Biochemist: This site on a peptidyl-prolyl cis-trans isomerase poses a mixed chemical problem: aromatic and aliphatic residues lie beside an aspartate and several lysines and arginines. A nanobody has to cover the greasy surface while accommodating those charges.

The target is: MLNQKVLTIALLSLFTAVSPVQAKSLMETNAAAGTAFMEKNGKLDGVKTTKSGLQYKVIKAGNPDGKKPGSKSKVTVNYEGRHLNGEVFDSSYKRNKPISFKLNRVIKGWTEGLQLMRVGAKYQLFIPPEIGYGTKGAGRAIGPEETLIFDVELLDIN

The starting nanobody is: QVQLVQSGGGLVQAGGSLRLSCAASVRDLHLYIAGWYRQAPGKQRELVADIRWGDVTSYADSGKGRFTISRDNAKNTVYLQMNRLKPEDTAVYYCHAKESLVLLGPAWGQGTQVTVSS

Backbone model:
Amino acid sequence: MLNQKVLTIALLSLFTAVSPVQAKSLMETNAAAGTAFMEKNGKLDGVKTTKSGLQYKVIKAGNPDGKKPGSKSKVTVNYEGRHLNGEVFDSSYKRNKPISFKLNRVIKGWTEGLQLMRVGAKYQLFIPPEIGYGTKGAGRAIGPEETLIFDVELLDIN
Amino acid sequence: QVQLVQSGGGLVQAGGSLRLSCAASVRDLHLYIAGWYRQAPGKQRELVADIRWGDVTSYADSGKGRFTISRDNAKNTVYLQMNRLKPEDTAVYYCHAKESLVLLGPAWGQGTQVTVSS
Repeated sequence: MLNQKVLTIALLSLFTAVSPVQAKSLMETNAAAGTAFMEKNGKLDGVKTTKSGLQYKVIKAGNPDGKKPGSKSKVTVNYEGRHLNGEVFDSSYKRNKPISFKLNRVIKGWTEGLQLMRVGAKYQLFIPPEIGYGTKGAGRAIGPEETLIFDVELLDIN
Repeated sequence: QVQLVQSGGGLVQAGGSLRLSCAASVRDLHLYIAGWYRQAPGKQRELVADIRWGDVTSYADSGKGRFTISRDNAKNTVYLQMNRLKPEDTAVYYCHAKESLVLLGPAWGQGTQVTVSS
């Protein structure tokens, strides 16, 4: 909030009789929201949790005879990334262009998650900050300690 | 890999202007996150400005109000217009680009020296 809005909020707080709550940092707020989300999400049917804390759900299993990529494979995917509140921060679908990359050149949750998939698969990946963007986030798009949701479709292993 | 070729730097007196250019090997740079970092002697590389899909721009405080980032989709080129230059703007300026936030690192240009004399 801007300094002017902080003053305005303080005046509105005087009118609402809301108990004062110690302001948490954005990092602390995001971490708490992410932990709560992952605890609930990990109990849902179809959601699996790996040793790293990655959670995933199979949306489309892919070709039964399809290959799985290795950690240095070059892959082509469609994807959509969103915050826990549902806002999309990035989407190859909206750009109408799949992306290609080597799996050892992306965030750790993607490196692990895509190796679980066969060509043709679509997974939901639920990525805690330790295997995502950590305390630094990513510019203005992703804040510190965010847990993120990705839909990822593995189109090809090149 | 994306190749980035920079131009437009040089020596300028304080108060002057320079326009930095960064041409990309891809034909769809408008879909990329692209922008500029700079590194003064003895300092860490710092963000100057970037532009993302949908022409969303971001500026560091040091150049806010004086610098403008833009791109020309037909030429696959990103520009940094720098006005009212100060000696503290002296640095090597590096353009960068990457296709997606999930990628660990961007491609980098070769660097362009900007020197602002008092």

Structural biologist: Every structure and binding outcome here is computed rather than measured. Numbering runs sequentially along each chain, not by an antibody scheme. Initially, the binder's CDR3 loop supplies most of the contact through residues 99 to 104, while CDR1 and CDR2 meet basic target residues.

Biochemist: With the start as the running best, how does editing the binder with Asp28→Leu/Leu101→Tyr affect binding?

Structural biologist: Very unfavourably: predicted binding suffers badly. Binder residue 28 loses its salt bridge to target Lys97. Tyr101 keeps leucine's contact with target Phe89 and also reaches target Asp90, Ala138, Ala141 and Ile142. Broader contact does not guarantee a better design, though the two edits cannot be judged separately.

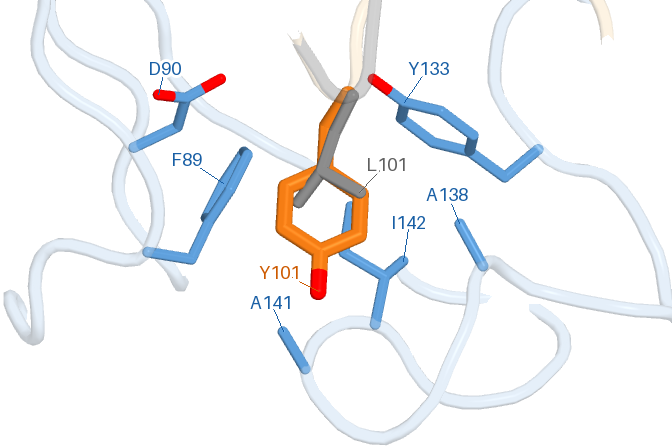
Leu101→Tyr, with the old side chain gray, the new one orange, and target residues including Phe89, Asp90 and Ile142 blue. Dashes in these pictures mark polar contacts in a single prediction; the description keeps to bonds found in a majority of the models.

Biochemist: If Trp53→Tyr/Glu99→Asp/Leu103→Ile were the only difference from the start, would binding stay the same?

Structural biologist: No, it is predicted to fall sharply. Originally, binder Trp53 rests against target Lys94 and Arg95, Glu99 pairs with target Lys97, and Leu103 meets target Phe101. The edits look conservative, but this design cannot be placed reliably, so contacts offer no explanation.

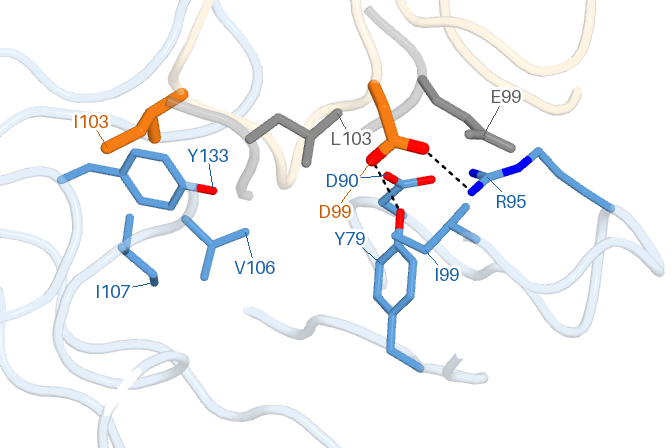
Leu103→Ile/Glu99→Asp, with target residues including Tyr79, Arg95 and Ile99.

Biochemist: Does binding get worse or better with Glu99→Arg/Leu101→Tyr/Gly105→Glu?

Structural biologist: Better, the prediction says, and this becomes the running best. Tyr101 again spreads across target Phe89, Asp90, Ala138, Ala141 and Ile142. Arg99 keeps contact with target Ile99 but brings a like charge near target Lys97, which loses its salt bridges to binder residues 28 and 99. Glu105 finds no lasting partner. The aromatic packing may outweigh those losses, but tyrosine also featured in the first design, so its companion edits matter.

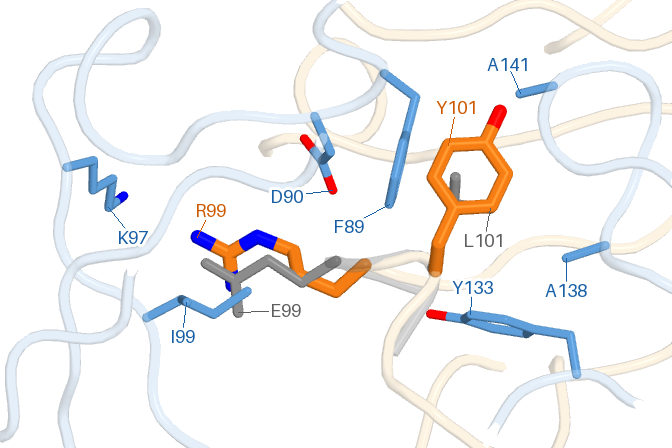
Leu101→Tyr/Glu99→Arg, with target residues including Phe89, Asp90, Lys97 and Ile99.

Biochemist: Characterise the effect of Tyr59→Leu/Arg99→Met/Leu104→Gly on that design.

Structural biologist: Strongly unfavourable for predicted binding. Gly104 preserves the backbone hydrogen bond to target Arg105 but has no side chain to lay against target Arg105, Val106 and Ile107. That loss, with glycine's extra flexibility, is a plausible cause, since Leu59 retains its backbone bond to target Arg140 and Met99 still meets target Ile99.

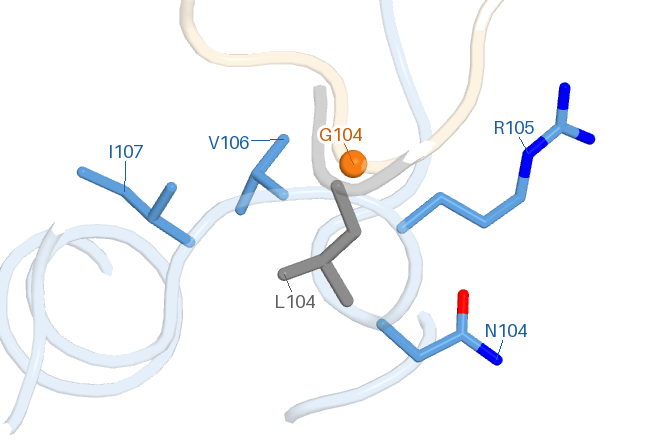
Leu104→Gly beside target Asn104, Arg105, Val106 and Ile107.

Biochemist: Would Tyr59→Arg/Ser100→Lys/Leu104→Gln leave binding unchanged?

Structural biologist: No, a large decrease is expected, and no trustworthy pose emerges. In the running best, binder Ser100 hydrogen-bonds to target Tyr79 and nestles against target Phe101. A long, charged lysine may fit poorly there, but either of the other edits could contribute.

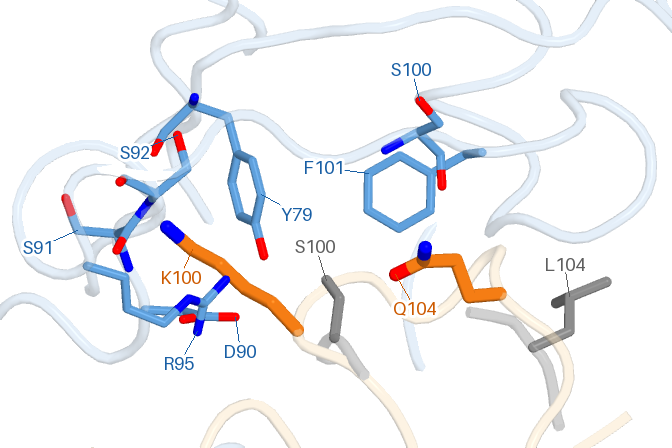
Leu104→Gln/Ser100→Lys laid onto the earlier design's pose, with target residues including Tyr79, Asp90 and Phe101.

Biochemist: Is binding worse or better with Asp28→Ser/Leu31→Val/Val102→Thr?

Structural biologist: Worse, as modelled. Binder Val102 sits among target Tyr79, Phe101, Val106 and Trp110. Threonine keeps only the last of these, adds target Phe150 and preserves the backbone bond to target Ile107. It resembles valine in shape, so burying its hydroxyl may be the cost. Val31 still meets target Arg95, and residue 28 had little contact to lose.

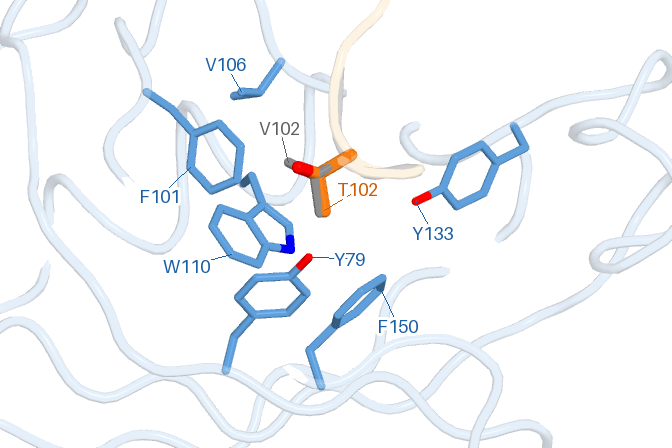
Val102→Thr among target residues including Tyr79, Phe101, Trp110 and Phe150.

Biochemist: What effect does Leu31→Met/Arg52→His have?

Structural biologist: A neutral one: predicted binding is essentially unaltered, so neither edit is kept. Met31 stays against target Arg95 and adds a backbone hydrogen bond to it, while His52 gives up arginine's bond to the backbone of target Phe89. Gain and loss may cancel.

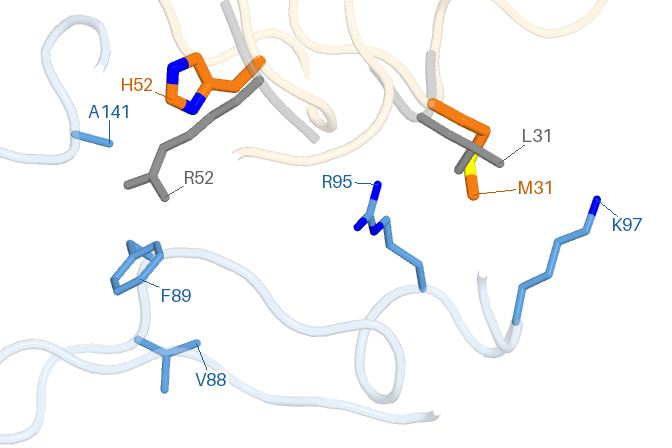
Leu31→Met/Arg52→His, with target residues including Phe89, Arg95 and Ala141.

Biochemist: If Tyr59→Gln/Leu104→Met were the only difference, would binding remain the same?

Structural biologist: Yes, it is predicted to be about the same, and the running best stands. Both positions keep their backbone hydrogen bonds. Met104 covers target Arg105 and Val106, though no longer target Ile107, suggesting that another sizeable hydrophobic side chain can stand in for leucine.

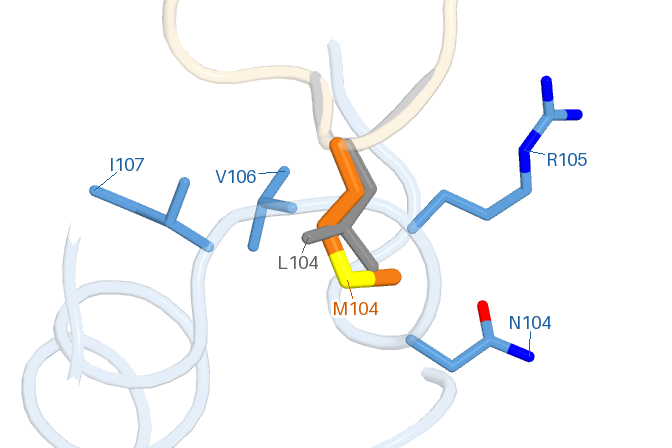
Leu104→Met beside target Asn104, Arg105, Val106 and Ile107.

Biochemist: Can you tell whether binding gets worse or better with Val56→Ile/Ser58→Gly?

Structural biologist: Better in the prediction, and both CDR2 edits carry forward. The contacts do not explain it: binder residue 56 has no steady partner before or after, and Gly58 merely brushes target Arg140, where serine had packed.

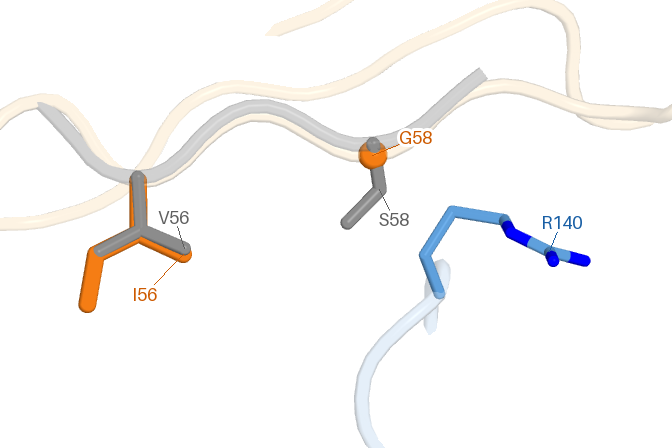
Ser58→Gly/Val56→Ile, with target Arg140.

Biochemist: Characterise the effect of Arg52→Asn/Arg99→Tyr/Ser100→Asn.

Structural biologist: Very unfavourable: modelled binding drops steeply. Binder Ser100 hydrogen-bonds to target Tyr79 and Asp90, whereas Asn100 only grazes them. Asn52 loses the bond to target Phe89, and binder Val102 loses contact with target Phe101. Tyr99 gains contact with target Arg95, apparently too little to compensate.

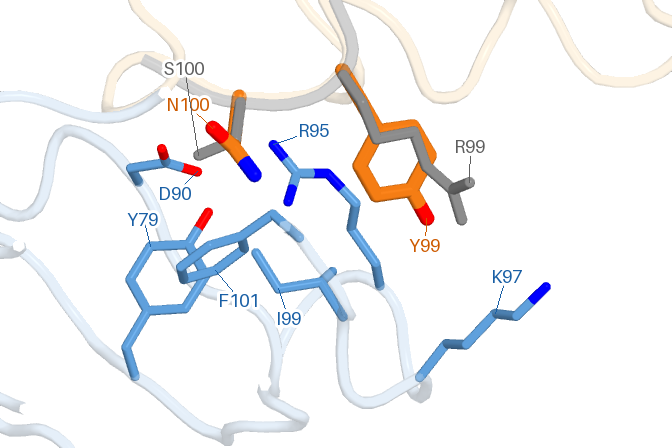
Ser100→Asn/Arg99→Tyr, with target residues including Tyr79, Asp90 and Arg95.

Biochemist: Would binding hold steady with Ser100→Leu/Tyr101→Trp?

Structural biologist: No, it is expected to weaken greatly. Leu100 touches target Tyr79, Ile99, Phe101 and Trp110 but cannot make serine's side-chain hydrogen bonds. Trp101 keeps tyrosine's partners, adding target Gly139 and a bond to the backbone of target Phe89. Meanwhile, binder Val102 and Leu103 both lose contact with target Phe101, so the added bulk may unseat its neighbours.

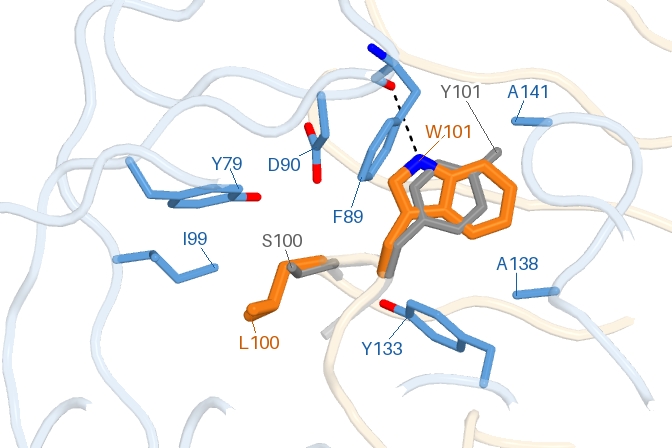
Tyr101→Trp/Ser100→Leu, with target residues including Tyr79, Phe89 and Asp90.

Biochemist: Is Arg52→Gln/Tyr59→Arg/Ser100→Asn worse or better for binding?

Structural biologist: Worse, by prediction. This time Asn100 does bond to target Tyr79 and Asp90, so asparagine need not break those links. Gln52 loses the bond to target Phe89, and Arg59 puts positive charge beside target Arg140, although binder Asp50 gains a salt bridge there. Either the lost bond or repulsion could contribute.

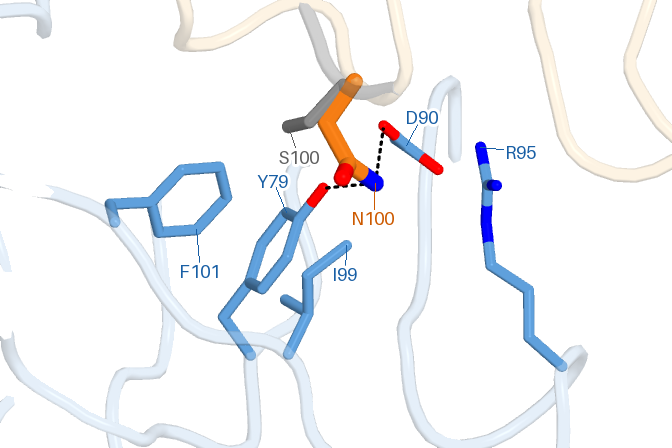
Ser100→Asn, with target residues including Tyr79, Asp90 and Phe101.

Biochemist: How does Leu31→Tyr/Arg52→His affect binding?

Structural biologist: Unfavourably: computed binding suffers. Yet Tyr31 still lies against target Arg95, and here His52 preserves the bond to the backbone of target Phe89. The contacts leave this decline unexplained.

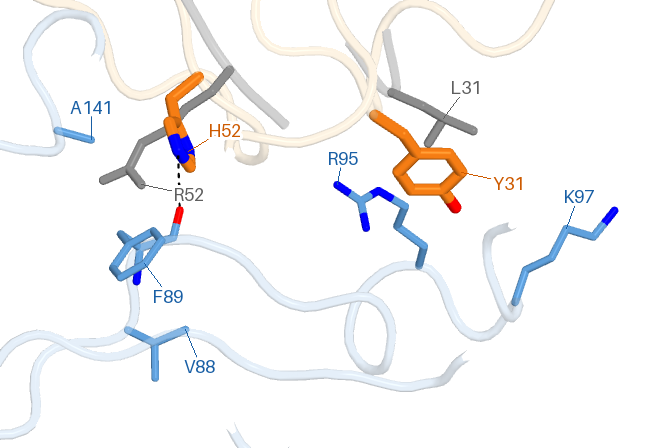
Arg52→His/Leu31→Tyr, with target residues including Phe89 and Arg95.

Biochemist: With only Tyr59→Phe/Arg99→Trp changed, would binding remain the same?

Structural biologist: No, it is predicted to decrease. Phe59 loses the backbone bond to target Arg140. Trp99 keeps contact with target Ile99, bonds through its backbone to target Arg95 and removes the like charge near target Lys97. Relieving that apparent repulsion is not enough to improve this design.

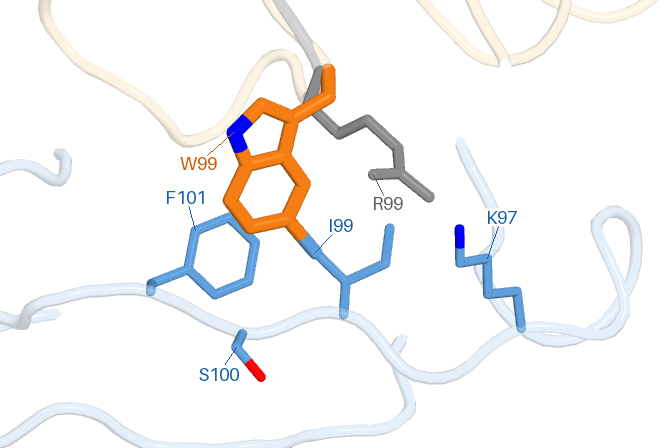
Arg99→Trp, with target residues including Lys97 and Ile99.

Biochemist: Does binding get worse or better with Trp53→Gln/Pro106→Gly?

Structural biologist: Better, as computed, making this the running best. Trp53 lay against target Lys94 and Arg95, while glutamine only skims them and target Ser91. Binder residue 106 has no stable contact either way. No new contact explains the gain; perhaps a polar side chain suits this charged patch, or glycine lets CDR3 relax.

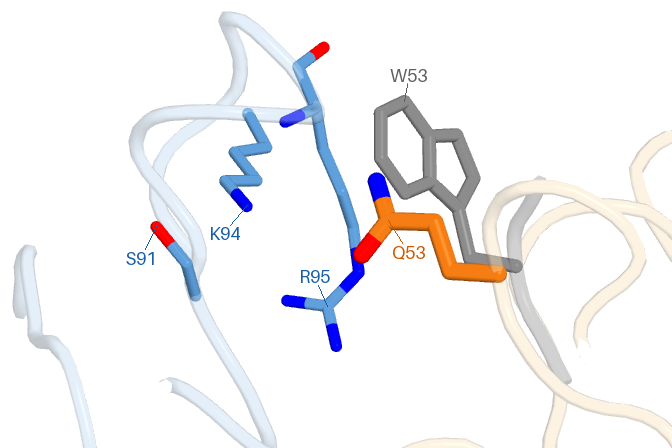
Trp53→Gln beside target Ser91, Lys94 and Arg95.

Biochemist: Characterise the effect of Gln53→Pro/Gly58→Ser.

Structural biologist: Unfavourable: predicted binding weakens. Pro53 makes only glancing contact with target Arg95, while Ser58 regains its packing against target Arg140. Both edits restrict the backbone, which might disfavour the shape CDR2 needs, but neither is tested alone.

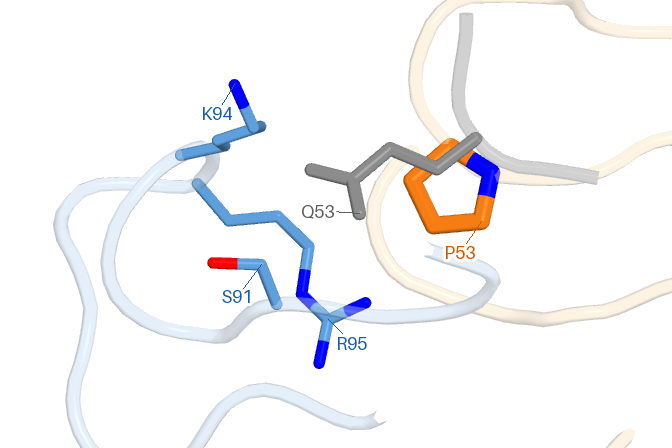
Gln53→Pro beside target Ser91, Lys94 and Arg95.

Biochemist: Would Gln53→Trp/Gly58→Ser/Tyr101→Ala leave binding as it is?

Structural biologist: No, a decrease is expected. Ala101 keeps its backbone bonds to target Asp90 and Tyr133, but its packing shrinks to target Phe89 alone. Trp53 and Ser58 recover their earlier contacts. Losing the ring plausibly hurts, though both reversions also undo parts of earlier improvements.

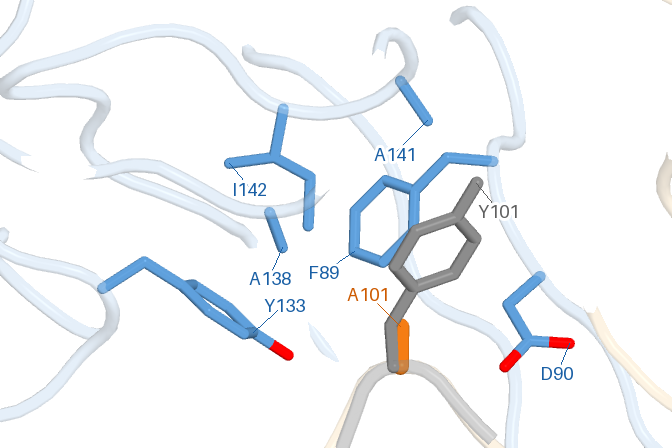
Tyr101→Ala, with target residues including Phe89, Ala138, Ala141 and Ile142.

Biochemist: Is binding worse or better with Arg99→Glu/Ser100→Ile?

Structural biologist: Much worse, in the prediction. Glutamate looks complementary to target Arg95 and Lys97, yet Glu99 holds no steady contact. Ile100 touches target Asp90 and bonds through its backbone to target Tyr133, but serine's hydrogen bonds are gone. Binder Val102 and Leu103 again leave target Phe101, suggesting a displaced loop.

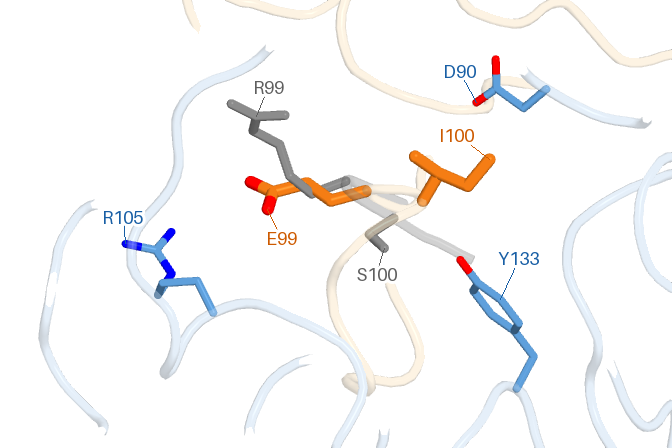
Ser100→Ile/Arg99→Glu, with the old binder laid onto the new pose beside target Asp90, Arg105 and Tyr133.

Biochemist: Which design is best overall?

Structural biologist: The one carrying Trp53→Gln/Val56→Ile/Ser58→Gly/Glu99→Arg/Leu101→Tyr/Gly105→Glu/Pro106→Gly. It has a confidently modelled interface and is predicted to bind far better than the start.

Its sequence is: QVQLVQSGGGLVQAGGSLRLSCAASVRDLHLYIAGWYRQAPGKQRELVADIRQGDITGYADSGKGRFTISRDNAKNTVYLQMNRLKPEDTAVYYCHAKRSYVLLEGAWGQGTQVTVSS

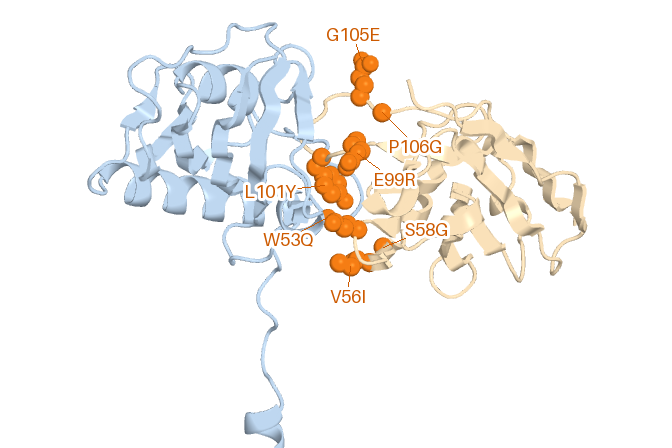
The whole final complex, with the target pale blue, the binder pale orange and side chains that differ from the start as orange spheres.

Biochemist: So what does this target want from a binder?

Structural biologist: The predictions favour an interface carried by binder residues 99 to 104. Small, polar Ser100 bonds to target Tyr79 and Asp90, and aromatic Tyr101 spans target Phe89 and the loop around target Ala141. Nonpolar Val102 meets target Trp110 and Phe150, and Leu103 covers target Phe101. Position 104 takes leucine or methionine, with backbone bonds from 102 and 104 securing the loop. Arg99 is accommodated despite its basic neighbours.

Binder Leu31, Arg52 and Tyr59 lend support, while the preferred designs need little contact at 53 and 58. The predictions disfavour designs with larger residues at 100, threonine at 102, side chains stripped from 101 or 104, or proline at 53. Because the edits came in groups, these preferences are inferences, but they favour preserving the fit of CDR3 over simply adding bulk or matching charges.